Target: coat protein from Boloprevirus (the sequence may be one domain of it).

Target sequence: MITNMSNVVLPDAAATPVNQTFTPASRVAENTARWLSKPASGSLLGAKALQLSIREPADPESGVYREVVTLAVPKLDTSVPNAPKVIGIGRAKTEYIFPASFTTQEKKDLVKMHEQSMLLGSATSLGDNIVDGSLPY

Starting binder, 78 residues: SWYAIYLFRKLYKAHKKAIAAGDKDGMEALLASSRPVAIEAVQAQVNPDDTEEESEEFDKSLDKLQDAMREAVAILQQ

This is the structural model for those sequences.
Amino acid sequence: MITNMSNVVLPDAAATPVNQTFTPASRVAENTARWLSKPASGSLLGAKALQLSIREPADPESGVYREVVTLAVPKLDTSVPNAPKVIGIGRAKTEYIFPASFTTQEKKDLVKMHEQSMLLGSATSLGDNIVDGSLPY
Amino acid sequence: SWYAIYLFRKLYKAHKKAIAAGDKDGMEALLASSRPVAIEAVQAQVNPDDTEEESEEFDKSLDKLQDAMREAVAILQQ
């Protein structure tokens, strides 16, 4: 059963991590849920957006489930009074493609391994490689 | 999306026209209509289907629209 949408709280990577609270936005589509995190100033132009989109196969026996999480982070320039400007948008997109034959455990394993591949500050993960833009040897 | 890019280009041209004509009432109206369009479009950058080309053109067209909006604000505050 779909429970009512609730807040999603995501810490950032500050030295003392700061919780970023994403509150439910109006439903965008039947298969899509969106959350917004407003900057401290309250400007909607600078709001971060988090979205979950789920696409079920037409044939549940042979198709695939496509489940996408996206995060958009605008960078706001407020140096000109009354004329805030977005000067860049960071975008992260994760798509999970599950064959109809996947068990719940197989889905969990795929999500977990993918999650663990993105850890920051780990010699056995790729998070720092992503931030630095560096390929390993 | 390409629809947002179309709107940004349309609004950019309208802003430049109002600025060239010195139409302050038009500048005010265009600012009021452009702000919610920009807000909604930026939030929609969570949509998964945009190509690299679409994202690049989105950023370019939004940048131009916002510069025209800043120009209008500067004129109205004189």
């Amino acid at each position: 059963m779909i429970t009512n949408m609730s807040n999603v709280v995501l810490p950032d990577a500050a030295a003392t991590p700061v919780n970023q609270t994403f509150t439910p936005a109006s439903r965008v589509a039947e298969n899509t849920a969106r959350w917004l995190s407003k900057p401290a100033s309250g400007s909607l132009l600078g709001a971060k957006a988090l979205q979950l989109s789920i696409r079920e196969p037409a044939d549940p026996e042979s198709g695939v489930y496509r489940e996408v999480v996206t995060l958009a982070v605008p960078k706001l320039d407020t140096s000109v009074p009354n004329a805030p400007k977005v000067i860049g948008i960071g975008r992260a997109k994760t798509e999970y493609i599950f064959p109809a034959s996947f068990t719940t455990q197989e889905k969990k394993d795929l999500v977990k391994m993918h999650e663990q591949s993105m850890l920051l500050g780990s010699a056995t993960s790729l998070g720092d490689n992503i931030v630095d833009g560096s390929l390993p040897y | 999306s390409w629809y947002a890019i179309y709107l940004f280009r349309k609004l950019y041209k309208a802003h430049k026209k109002a600025i060239a004509a010195g139409d302050k009432d038009g500048m005010e109206a265009l600012l009021a209509s452009s702000r919610p369009v920009a807000i909604e479009a930026v939030q929609a950058q969570v949509n998964p289907d945009d190509t690299e080309e679409e994202s690049e053109e989105f950023d370019k067209s939004l940048d131009k629209l916002q510069d025209a909006m800043r120009e209008a604000v500067a004129i109205l505050q004189q």

Every structure, contact and ranking described here is computed by a model; none has been measured in an experiment.

## P48Q, Q66V, R70M

How does the starting design respond when loop residue Pro48 becomes glutamine and, on helix 3, Gln66 becomes valine and Arg70 becomes methionine?

Prediction: This mutant ranks far lower than the start, which stays the running best. In the start, Pro48 lies against target Val68 and Lys93, and its backbone hydrogen-bonds to Lys93. Gln66 covers target Lys85 and Val86, and its side chain bonds to the backbone of Val86. Arg70 forms a salt bridge with target Asp77 and reaches the backbone of Asp77 and Ala83. The mutant has no reliably modelled placement, so its new contacts cannot be read. A likely factor is that uncharged methionine cannot replace the salt bridge, but the three mutations are not separated.

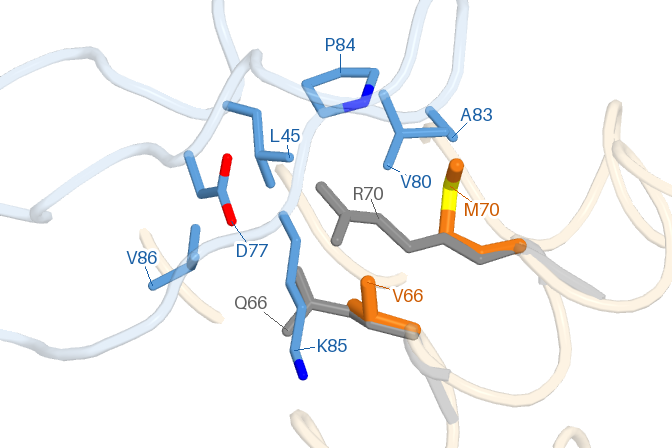
Close-up of R70M and Q66V laid onto the earlier design's pose, with old side chains gray, new ones orange, and target Leu45, Asp77, Val80, Ala83, Pro84, Lys85 and Val86 blue. Only one of the repeated predictions is pictured each time, with dashes for its possible hydrogen bonds; a bond that most other predictions lack is treated as absent in the text.

## E28K, V46A, S55Y

What happens when Glu28 on helix 2 becomes lysine, Val46 in the loop becomes alanine, and Ser55 on helix 3 becomes tyrosine?

Prediction: The mutant outperforms the start in silico and becomes the running best, so all three mutations are carried forward. Residue 28 has no lasting target contact before or after. Ala46 gives up Val46's contacts with target Leu71 and Ala72 but keeps Ala49, Gln51 and Thr70, and its backbone now bonds to Gln51 as well as Thr70. Ser55 only grazes target Arg91, whereas Tyr55 rests squarely against it. The larger aromatic surface of tyrosine plausibly helps, though the gain belongs to the set.

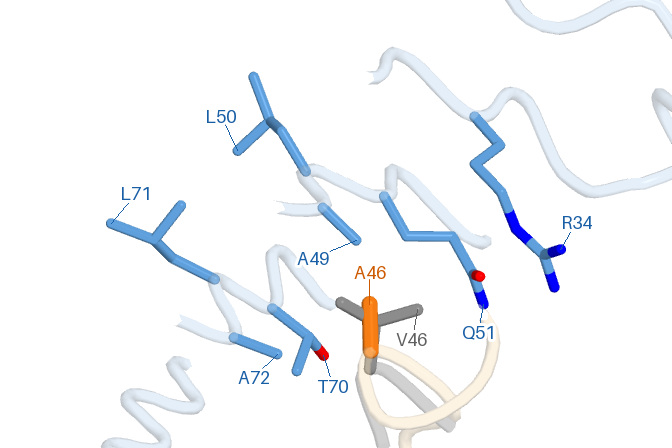
Close-up of V46A with target Arg34, Ala49, Leu50, Gln51, Thr70, Leu71 and Ala72.

## Q43A, L62M, D63Y

Can Gln43 on helix 2 shrink to alanine while, on helix 3, Leu62 becomes methionine and Asp63 becomes tyrosine?

Prediction: Predicted affinity is far lower, and the running best is unchanged. There, Gln43 lies against target Leu36 and Ala47, Leu62 covers Val86, and Asp63 forms a salt bridge with Lys85. The model finds no dependable pose for the mutant, so none of the replacements can be traced to a new contact. Tyrosine lacks the negative charge that pairs with Lys85, which may be part of the cost.

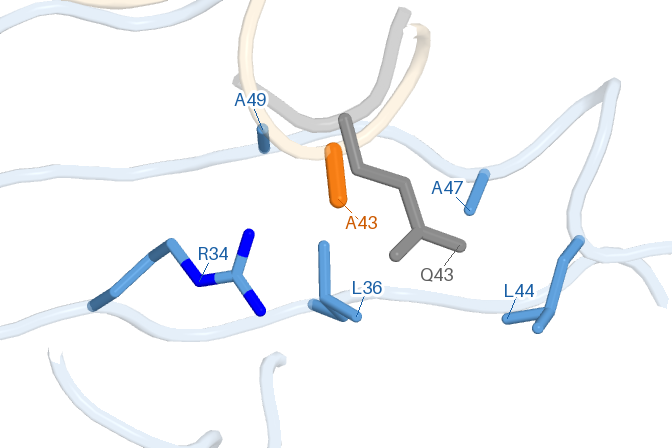
Close-up of Q43A with target Arg34, Leu36, Leu44, Ala47 and Ala49.

## Y55K, L62N, R70I

What if three helix 3 positions change together, Tyr55 to lysine, Leu62 to asparagine and Arg70 to isoleucine?

Prediction: The mutant ranks far lower, and the running best stands. The contacts at stake are Tyr55 against target Arg91, Leu62 against Val86, and Arg70's salt bridge with Asp77 plus its bonds to the backbone of Asp77 and Ala83. The mutant's own placement is too uncertain to interpret. Lysine would bring a positive charge towards Arg91, a probable handicap, but the mutations at 62 and 70 could matter just as much.

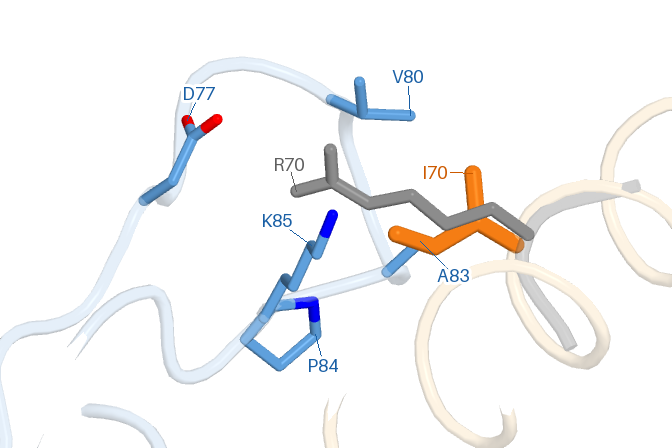
Close-up of R70I laid onto the earlier design's pose, with target Asp77, Val80, Ala83, Pro84 and Lys85.

## Q43N, L62S, D63K

How does the running best fare with asparagine at 43 on helix 2, and serine at 62 and lysine at 63 on helix 3?

Prediction: It underperforms in silico by a large margin, so nothing is carried forward. Gln43 touches target Leu36 and Ala47, Leu62 covers Val86, and Asp63 pairs with Lys85. Again the model gives no trustworthy pose to compare. Reversing the charge at 63 would set lysine near the target's own Lys85, and that repulsion probably counts against the mutant.

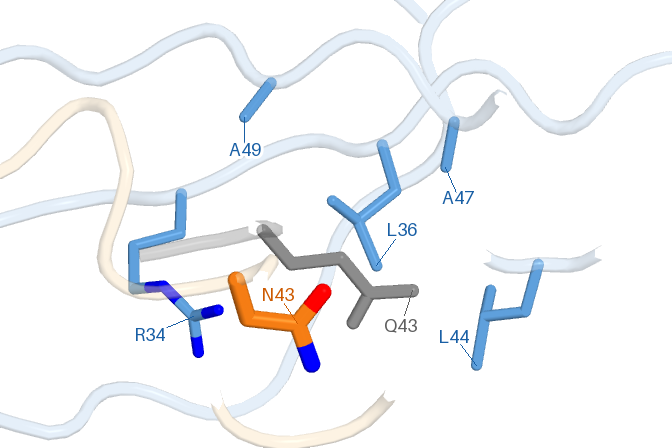
Close-up of Q43N with target Arg34, Leu36, Leu44, Ala47 and Ala49.

## A38V, Q43D, Y55M

What is the effect of a larger valine at Ala38 and an aspartate at Gln43, both on helix 2, with methionine at Tyr55 on helix 3?

Prediction: The mutant ranks far lower than the running best, which is kept. Ala38 makes only slight contact with target Leu45, so the more substantial contacts at risk are Gln43 with Leu36 and Ala47, and Tyr55 with Arg91. No confident placement emerges. A charged aspartate is likely a poor match for greasy Leu36, though the loss of the aromatic ring at 55 is an equally open explanation.

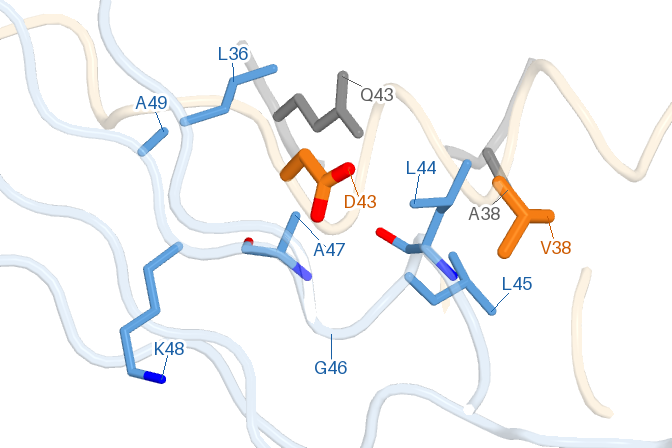
Close-up of Q43D and A38V laid onto the earlier design's pose, with target Leu36, Leu44, Leu45, Gly46, Ala47, Lys48 and Ala49.

## D50R, F58D, R70K

Does the design tolerate arginine at loop residue Asp50, aspartate at Phe58 and lysine at Arg70, the last two on helix 3?

Prediction: Predicted affinity is far lower, and the running best remains. Asp50 has only a marginal contact with target Lys93. Phe58 lies against Ile89, while Arg70 pairs with Asp77 and also bonds to the backbone of Asp77 and Ala83. The mutant's pose is unreliable. Swapping an aromatic ring for a small charged group beside Ile89 is a plausible cause; R70K keeps the positive charge, so charge loss cannot explain that part.

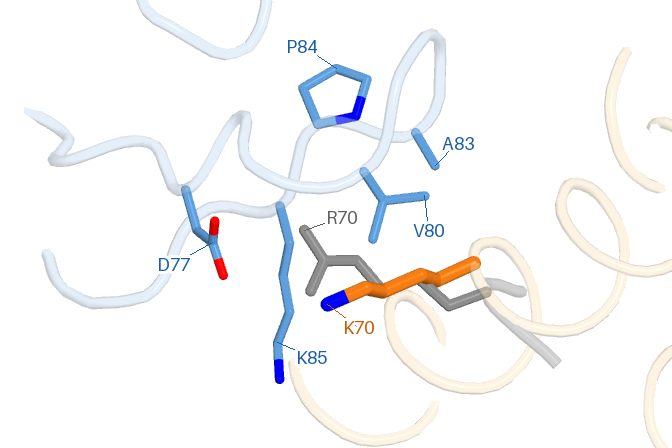
Close-up of R70K with target Asp77, Val80, Ala83, Pro84 and Lys85.

## E40Q, Y55R, R70K

What if Glu40 on helix 2 loses its charge to become glutamine, while Tyr55 becomes arginine and Arg70 becomes lysine on helix 3?

Prediction: This mutant also ranks far lower, leaving the running best in place. Glu40 has no lasting target contact at this stage. Tyr55 rests against target Arg91, and Arg70 holds Asp77 and the nearby backbone. With no dependable pose, the new contacts stay unknown. Arginine at 55 would face Arg91 with the same charge, which may contribute.

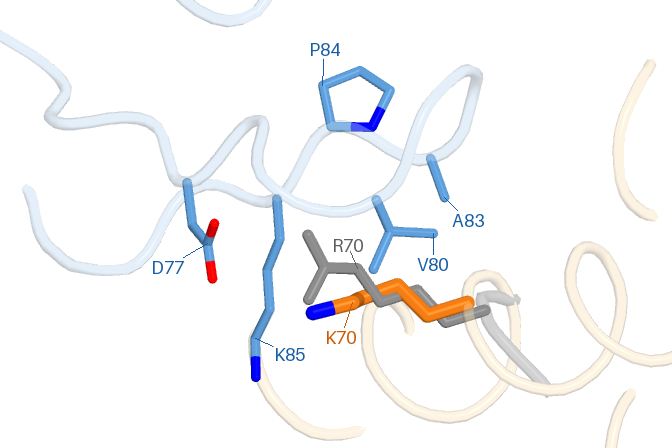
Close-up of R70K with target Asp77, Val80, Ala83, Pro84 and Lys85.

## A44I, Q66S, D67E

How do isoleucine at Ala44 on helix 2, serine at Gln66 and glutamate at Asp67 on helix 3 change the running best?

Prediction: The mutant underperforms in silico by a wide margin, and the running best holds. This time the pose can be read. Ile44 makes only light contact with target Val28, Arg34 and Gln51. Ser66 still meets Lys85 but loses both Val86 contacts, while Glu67 keeps the salt bridge with Lys85. Elsewhere, Gln45 loses its bond to Arg91 and Ala46 its backbone bond to Thr70. Serine's shorter side chain probably explains the loss at Val86, but not necessarily the whole drop.

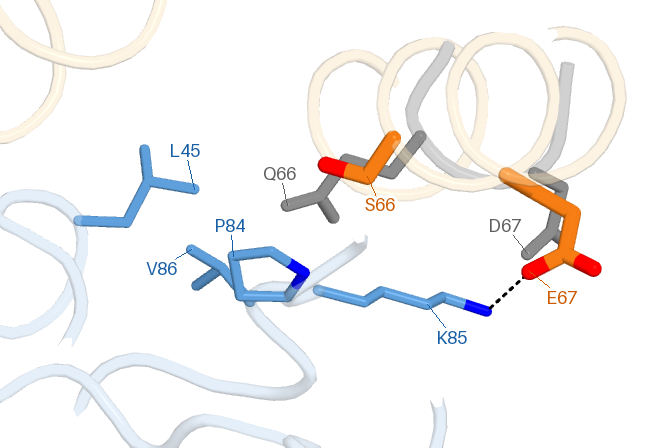
Close-up of Q66S and D67E with target Leu45, Pro84, Lys85 and Val86.

## E40Q, N47D, F58L

What follows from glutamine at Glu40 on helix 2, aspartate at Asn47 in the loop and leucine at Phe58 on helix 3?

Prediction: Predicted affinity is far lower, so the running best is unchanged. Residue 40 lacks a lasting target contact both before and after, and residue 47 only brushes Gln51 in either form. The visible differences are on helix 3, where Leu58 loses Phe58's contact with target Ile89 and unchanged Leu62 loses Val86. Leucine is hydrophobic but lacks phenylalanine's broad ring, which may be why it falls short.

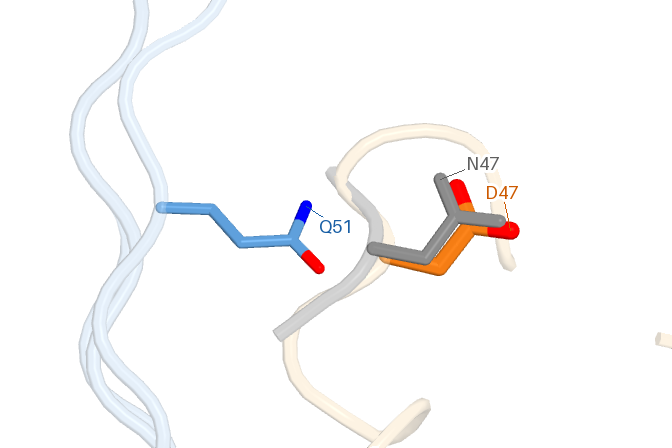
Close-up of N47D with target Gln51.

## A44G, Q45S, V73H

What if Ala44 at the end of helix 2 becomes glycine, Gln45 in the loop becomes serine, and Val73 on helix 3 becomes histidine?

Prediction: The mutant ranks higher and becomes the new running best, carrying all three mutations forward. His73's side chain bonds to the backbone of target Pro81 and lies against Asn82 and Ala83, where Val73 only grazed Asn82. Ser45 keeps Ile89 and reaches Arg91 through its backbone instead of its side chain. Gly44 still makes only light contacts. Nearby, unchanged Glu40 gains a salt bridge with Arg34, and Ala46 shifts from Ala49 and Gln51 towards Ala72 and Arg91. Histidine's polar ring, able to hydrogen-bond where valine cannot, is a reasonable partial explanation.

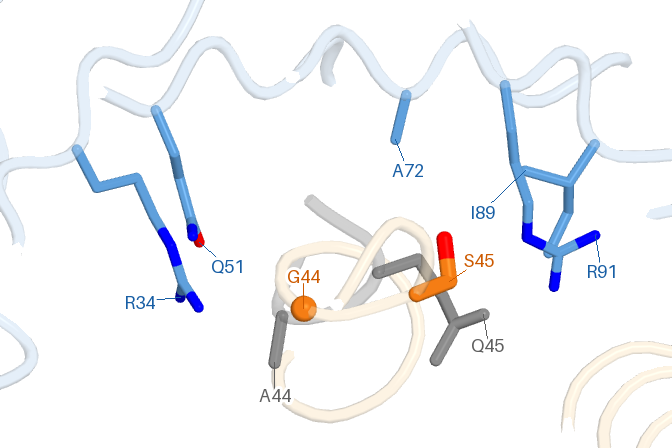
Close-up of Q45S and A44G with target Arg34, Gln51, Ala72, Ile89 and Arg91.

## I39V, E40Q, D59Y

Can Ile39 become valine and Glu40 glutamine on helix 2, with tyrosine replacing Asp59 on helix 3?

Prediction: The mutant ranks far lower than the running best, which stays. Val39 keeps Ile39's contacts with target Leu44 and Leu45. Gln40, however, loses the salt bridge with Arg34, and Tyr59 loses the one with Arg91. Tyr59 does gain a side-chain bond to the backbone of Ile87 and contact with Ile87 and Gly88. Losing two charge pairs probably outweighs those gains.

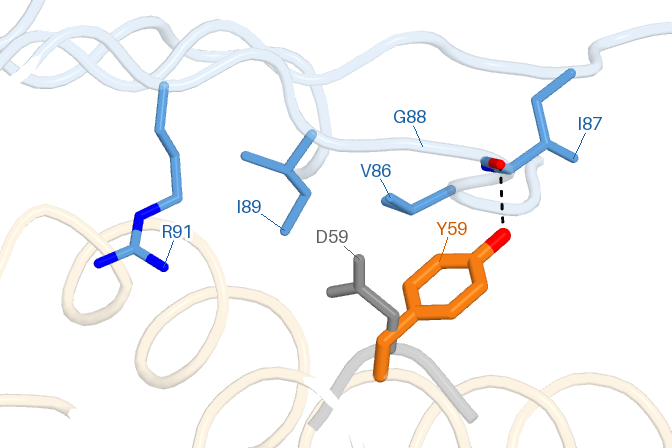
Close-up of D59Y with target Val86, Ile87, Gly88, Ile89 and Arg91.

## E40K, S45R, D49R

What do three positively charged replacements do, lysine at Glu40 on helix 2 and arginine at Ser45 and Asp49 in the loop?

Prediction: Predicted affinity drops far below that of the running best, which is retained. Lys40 loses the salt bridge with target Arg34, and Arg49 loses the one with Arg55. Arg45 rests against Ala72 and Ile89 but gives up the backbone bond to Arg91. Ala46 also loses Ala72 and Arg91. Adding positive charge to a region already rich in arginine is the likely problem, although the mutations are not separated.

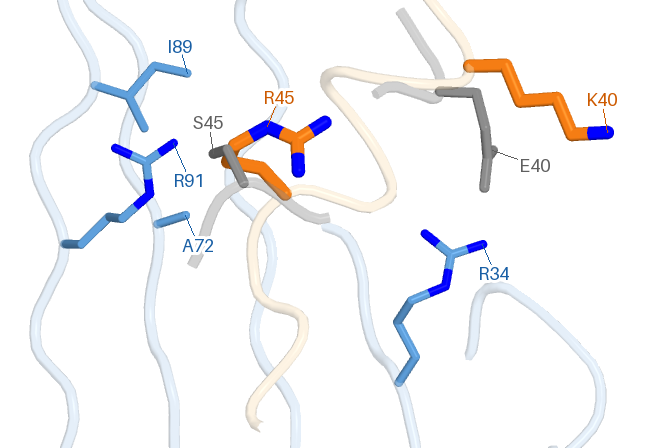
Close-up of S45R and E40K with target Arg34, Ala72, Ile89 and Arg91.

## G44A, A46P, Y55K

What happens if Gly44 returns to alanine, Ala46 in the loop becomes proline, and Tyr55 on helix 3 becomes lysine?

Prediction: The mutant ranks lower, though not drastically, and the running best stands. Ala44 keeps the same light contacts as Gly44. Pro46 gains target Ala49 and Gln51 and backbone bonds to Gln51 and Thr70, but loses Arg91. Lys55 still touches Arg91 yet loses Tyr55's contact and hydrogen bond with Lys93. Glu40's salt bridge with Arg34 and Ser45's contacts with Ile89 and Arg91 also vanish. Like charges near residue 55 may contribute.

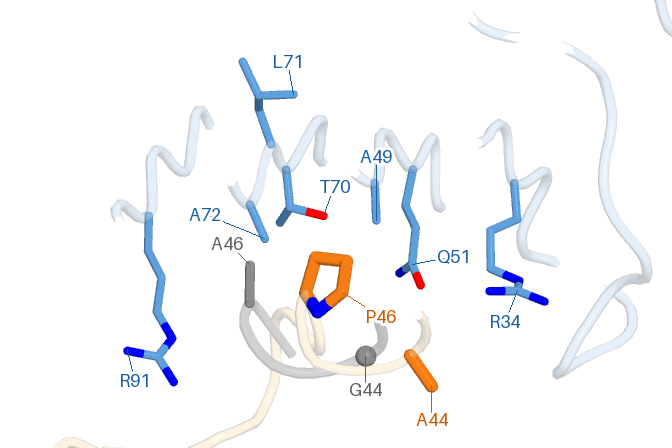
Close-up of A46P and G44A with target Arg34, Ala49, Gln51, Thr70, Leu71, Ala72 and Arg91.

## Y55R, D59S, D67I

How does helix 3 cope with arginine at Tyr55, serine at Asp59 and isoleucine at Asp67?

Prediction: It underperforms the running best in silico by a moderate amount, so no mutation is kept. Arg55 sits close to target Arg91, a like charge, and loses Lys93. Ser59 makes no lasting contact in place of the salt bridge with Arg91, and Ile67 only skims Lys85, where Asp67 formed another. Glu40's link to Arg34 disappears too. Less negative charge facing a positive surface is the simplest inference.

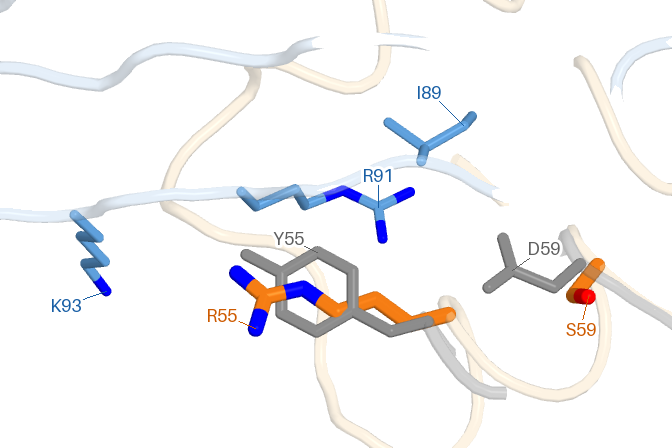
Close-up of Y55R and D59S with target Ile89, Arg91 and Lys93.

## A46G, D49I, D59R

What if Ala46 becomes glycine and Asp49 isoleucine in the loop, while Asp59 on helix 3 becomes arginine?

Prediction: The mutant ranks far lower, and the running best is unchanged. Gly46 makes only glancing contacts where Ala46 lay against target Ala72 and Arg91. Ile49 loses the salt bridge with Arg55. Arg59 loses the one with Arg91, though its side chain bonds to the backbone of Ile87. New contacts from Val42 and Gln43 do not rescue the ranking. The two missing acidic partners are the probable weakness.

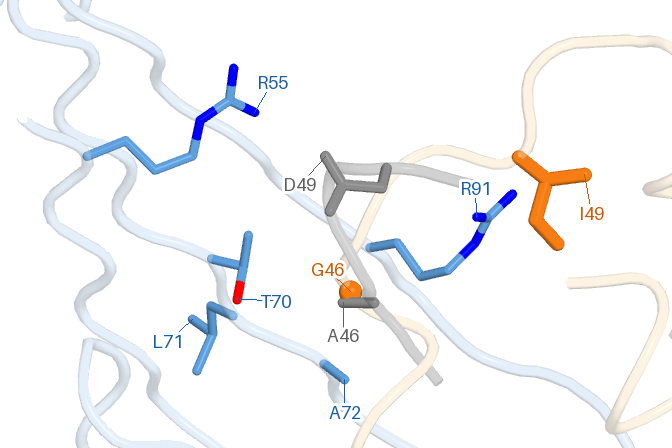
Close-up of A46G and D49I with target Arg55, Thr70, Leu71, Ala72 and Arg91.

## D50G, Y55M, L62V

How does the running best respond to glycine at loop residue Asp50, with methionine at Tyr55 and valine at Leu62 on helix 3?

Prediction: Predicted affinity is far lower, and the running best remains. Asp50's faint contact with target Lys93 disappears. Met55 still rests against Arg91 but loses both interactions with Lys93, and Val62 no longer holds Val86. Val42 reaches Val86 instead, without restoring the ranking. Valine is smaller than leucine, which may leave it short of the target.

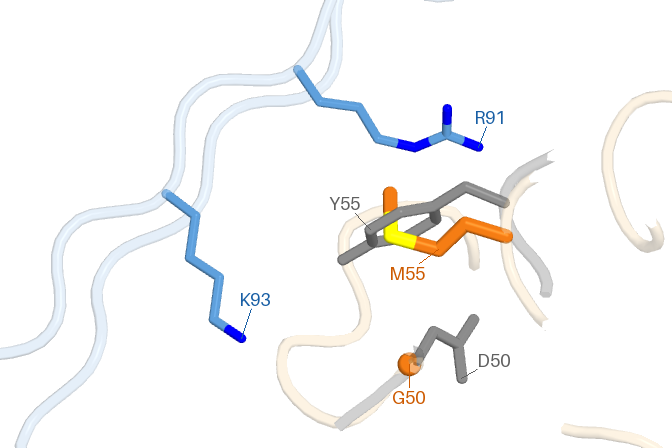
Close-up of Y55M and D50G with target Arg91 and Lys93.

## E40W, Q43M, F58E

What do tryptophan at Glu40 and methionine at Gln43 on helix 2 do alongside glutamate at Phe58 on helix 3?

Prediction: This mutant ranks far lower than the running best, which is kept. Met43 actually adds contacts, keeping target Leu36 while gaining Leu44 and a backbone bond to Arg34. But Trp40 loses the salt bridge with Arg34, and Glu58 trades Phe58's contact with Ile89 for a passing one with Arg91. A charged side chain is probably a poor substitute for an aromatic one beside Ile89.

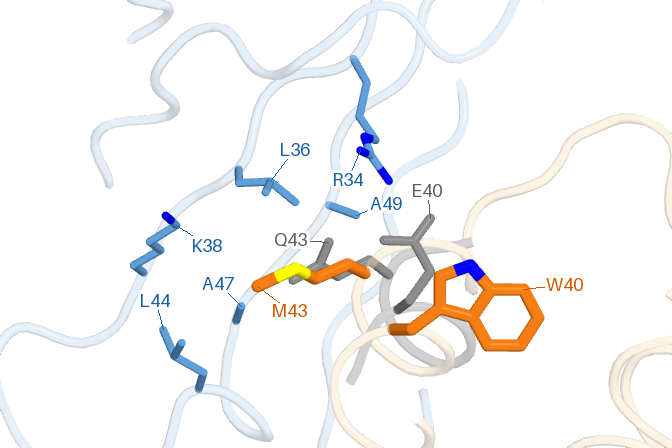
Close-up of Q43M and E40W with target Arg34, Leu36, Lys38, Leu44, Ala47 and Ala49.

## Which design is the overall best?

The overall best carries E28K, A44G, Q45S, V46A, S55Y and V73H, and ranks far higher in silico than the start.

Final binder sequence: SWYAIYLFRKLYKAHKKAIAAGDKDGMKALLASSRPVAIEAVQGSANPDDTEEEYEEFDKSLDKLQDAMREAHAILQQ

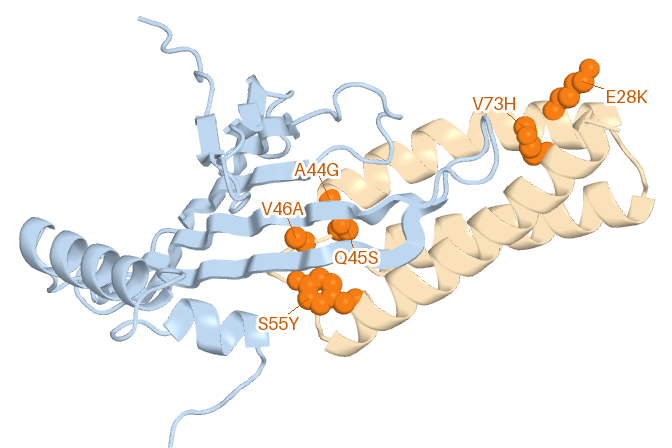
The whole final complex, with the target pale blue, the binder pale orange, and the side chains that differ from the start shown as orange spheres.

## What does this target want from a binder?

The predictions favor acidic side chains facing the target's positive patch. Asp49 pairs with Arg55, Asp59 with Arg91, Asp63 and Asp67 with Lys85, and, in the final design, Glu40 with Arg34. Mutants that remove these charges all rank lower, always alongside other mutations. Keeping the charge is not a guarantee: D67E preserves its salt bridge in a mutant that still ranks far lower.

Helix 3 also needs hydrophobic side chains of the right size. Phe58 serves Ile89 and Leu62 serves Val86; even leucine at 58 and valine or methionine at 62 appear only in mutants that rank far lower. At 55 the predictions favor tyrosine against Arg91 and Lys93, over lysine, arginine or methionine. Gln66 suits Lys85 and Val86 better than valine or serine appears to.

Arg70, matched to Asp77, is the one place where a positive charge clearly has a partner, yet lysine there fares no better than methionine or isoleucine in the combinations tried. His73 is promising beside Pro81, and small residues at 44, 45 and 46 accompany the gains, though none is tested alone. Gln43 is best left as it is, since even methionine's extra contacts come with a lower rank.

What to avoid, then, is added positive charge near Arg34, Arg55, Lys85 and Arg91, and polar or undersized replacements at 58 and 62. Because the mutations come in groups, these are preferences to test singly, not settled rules.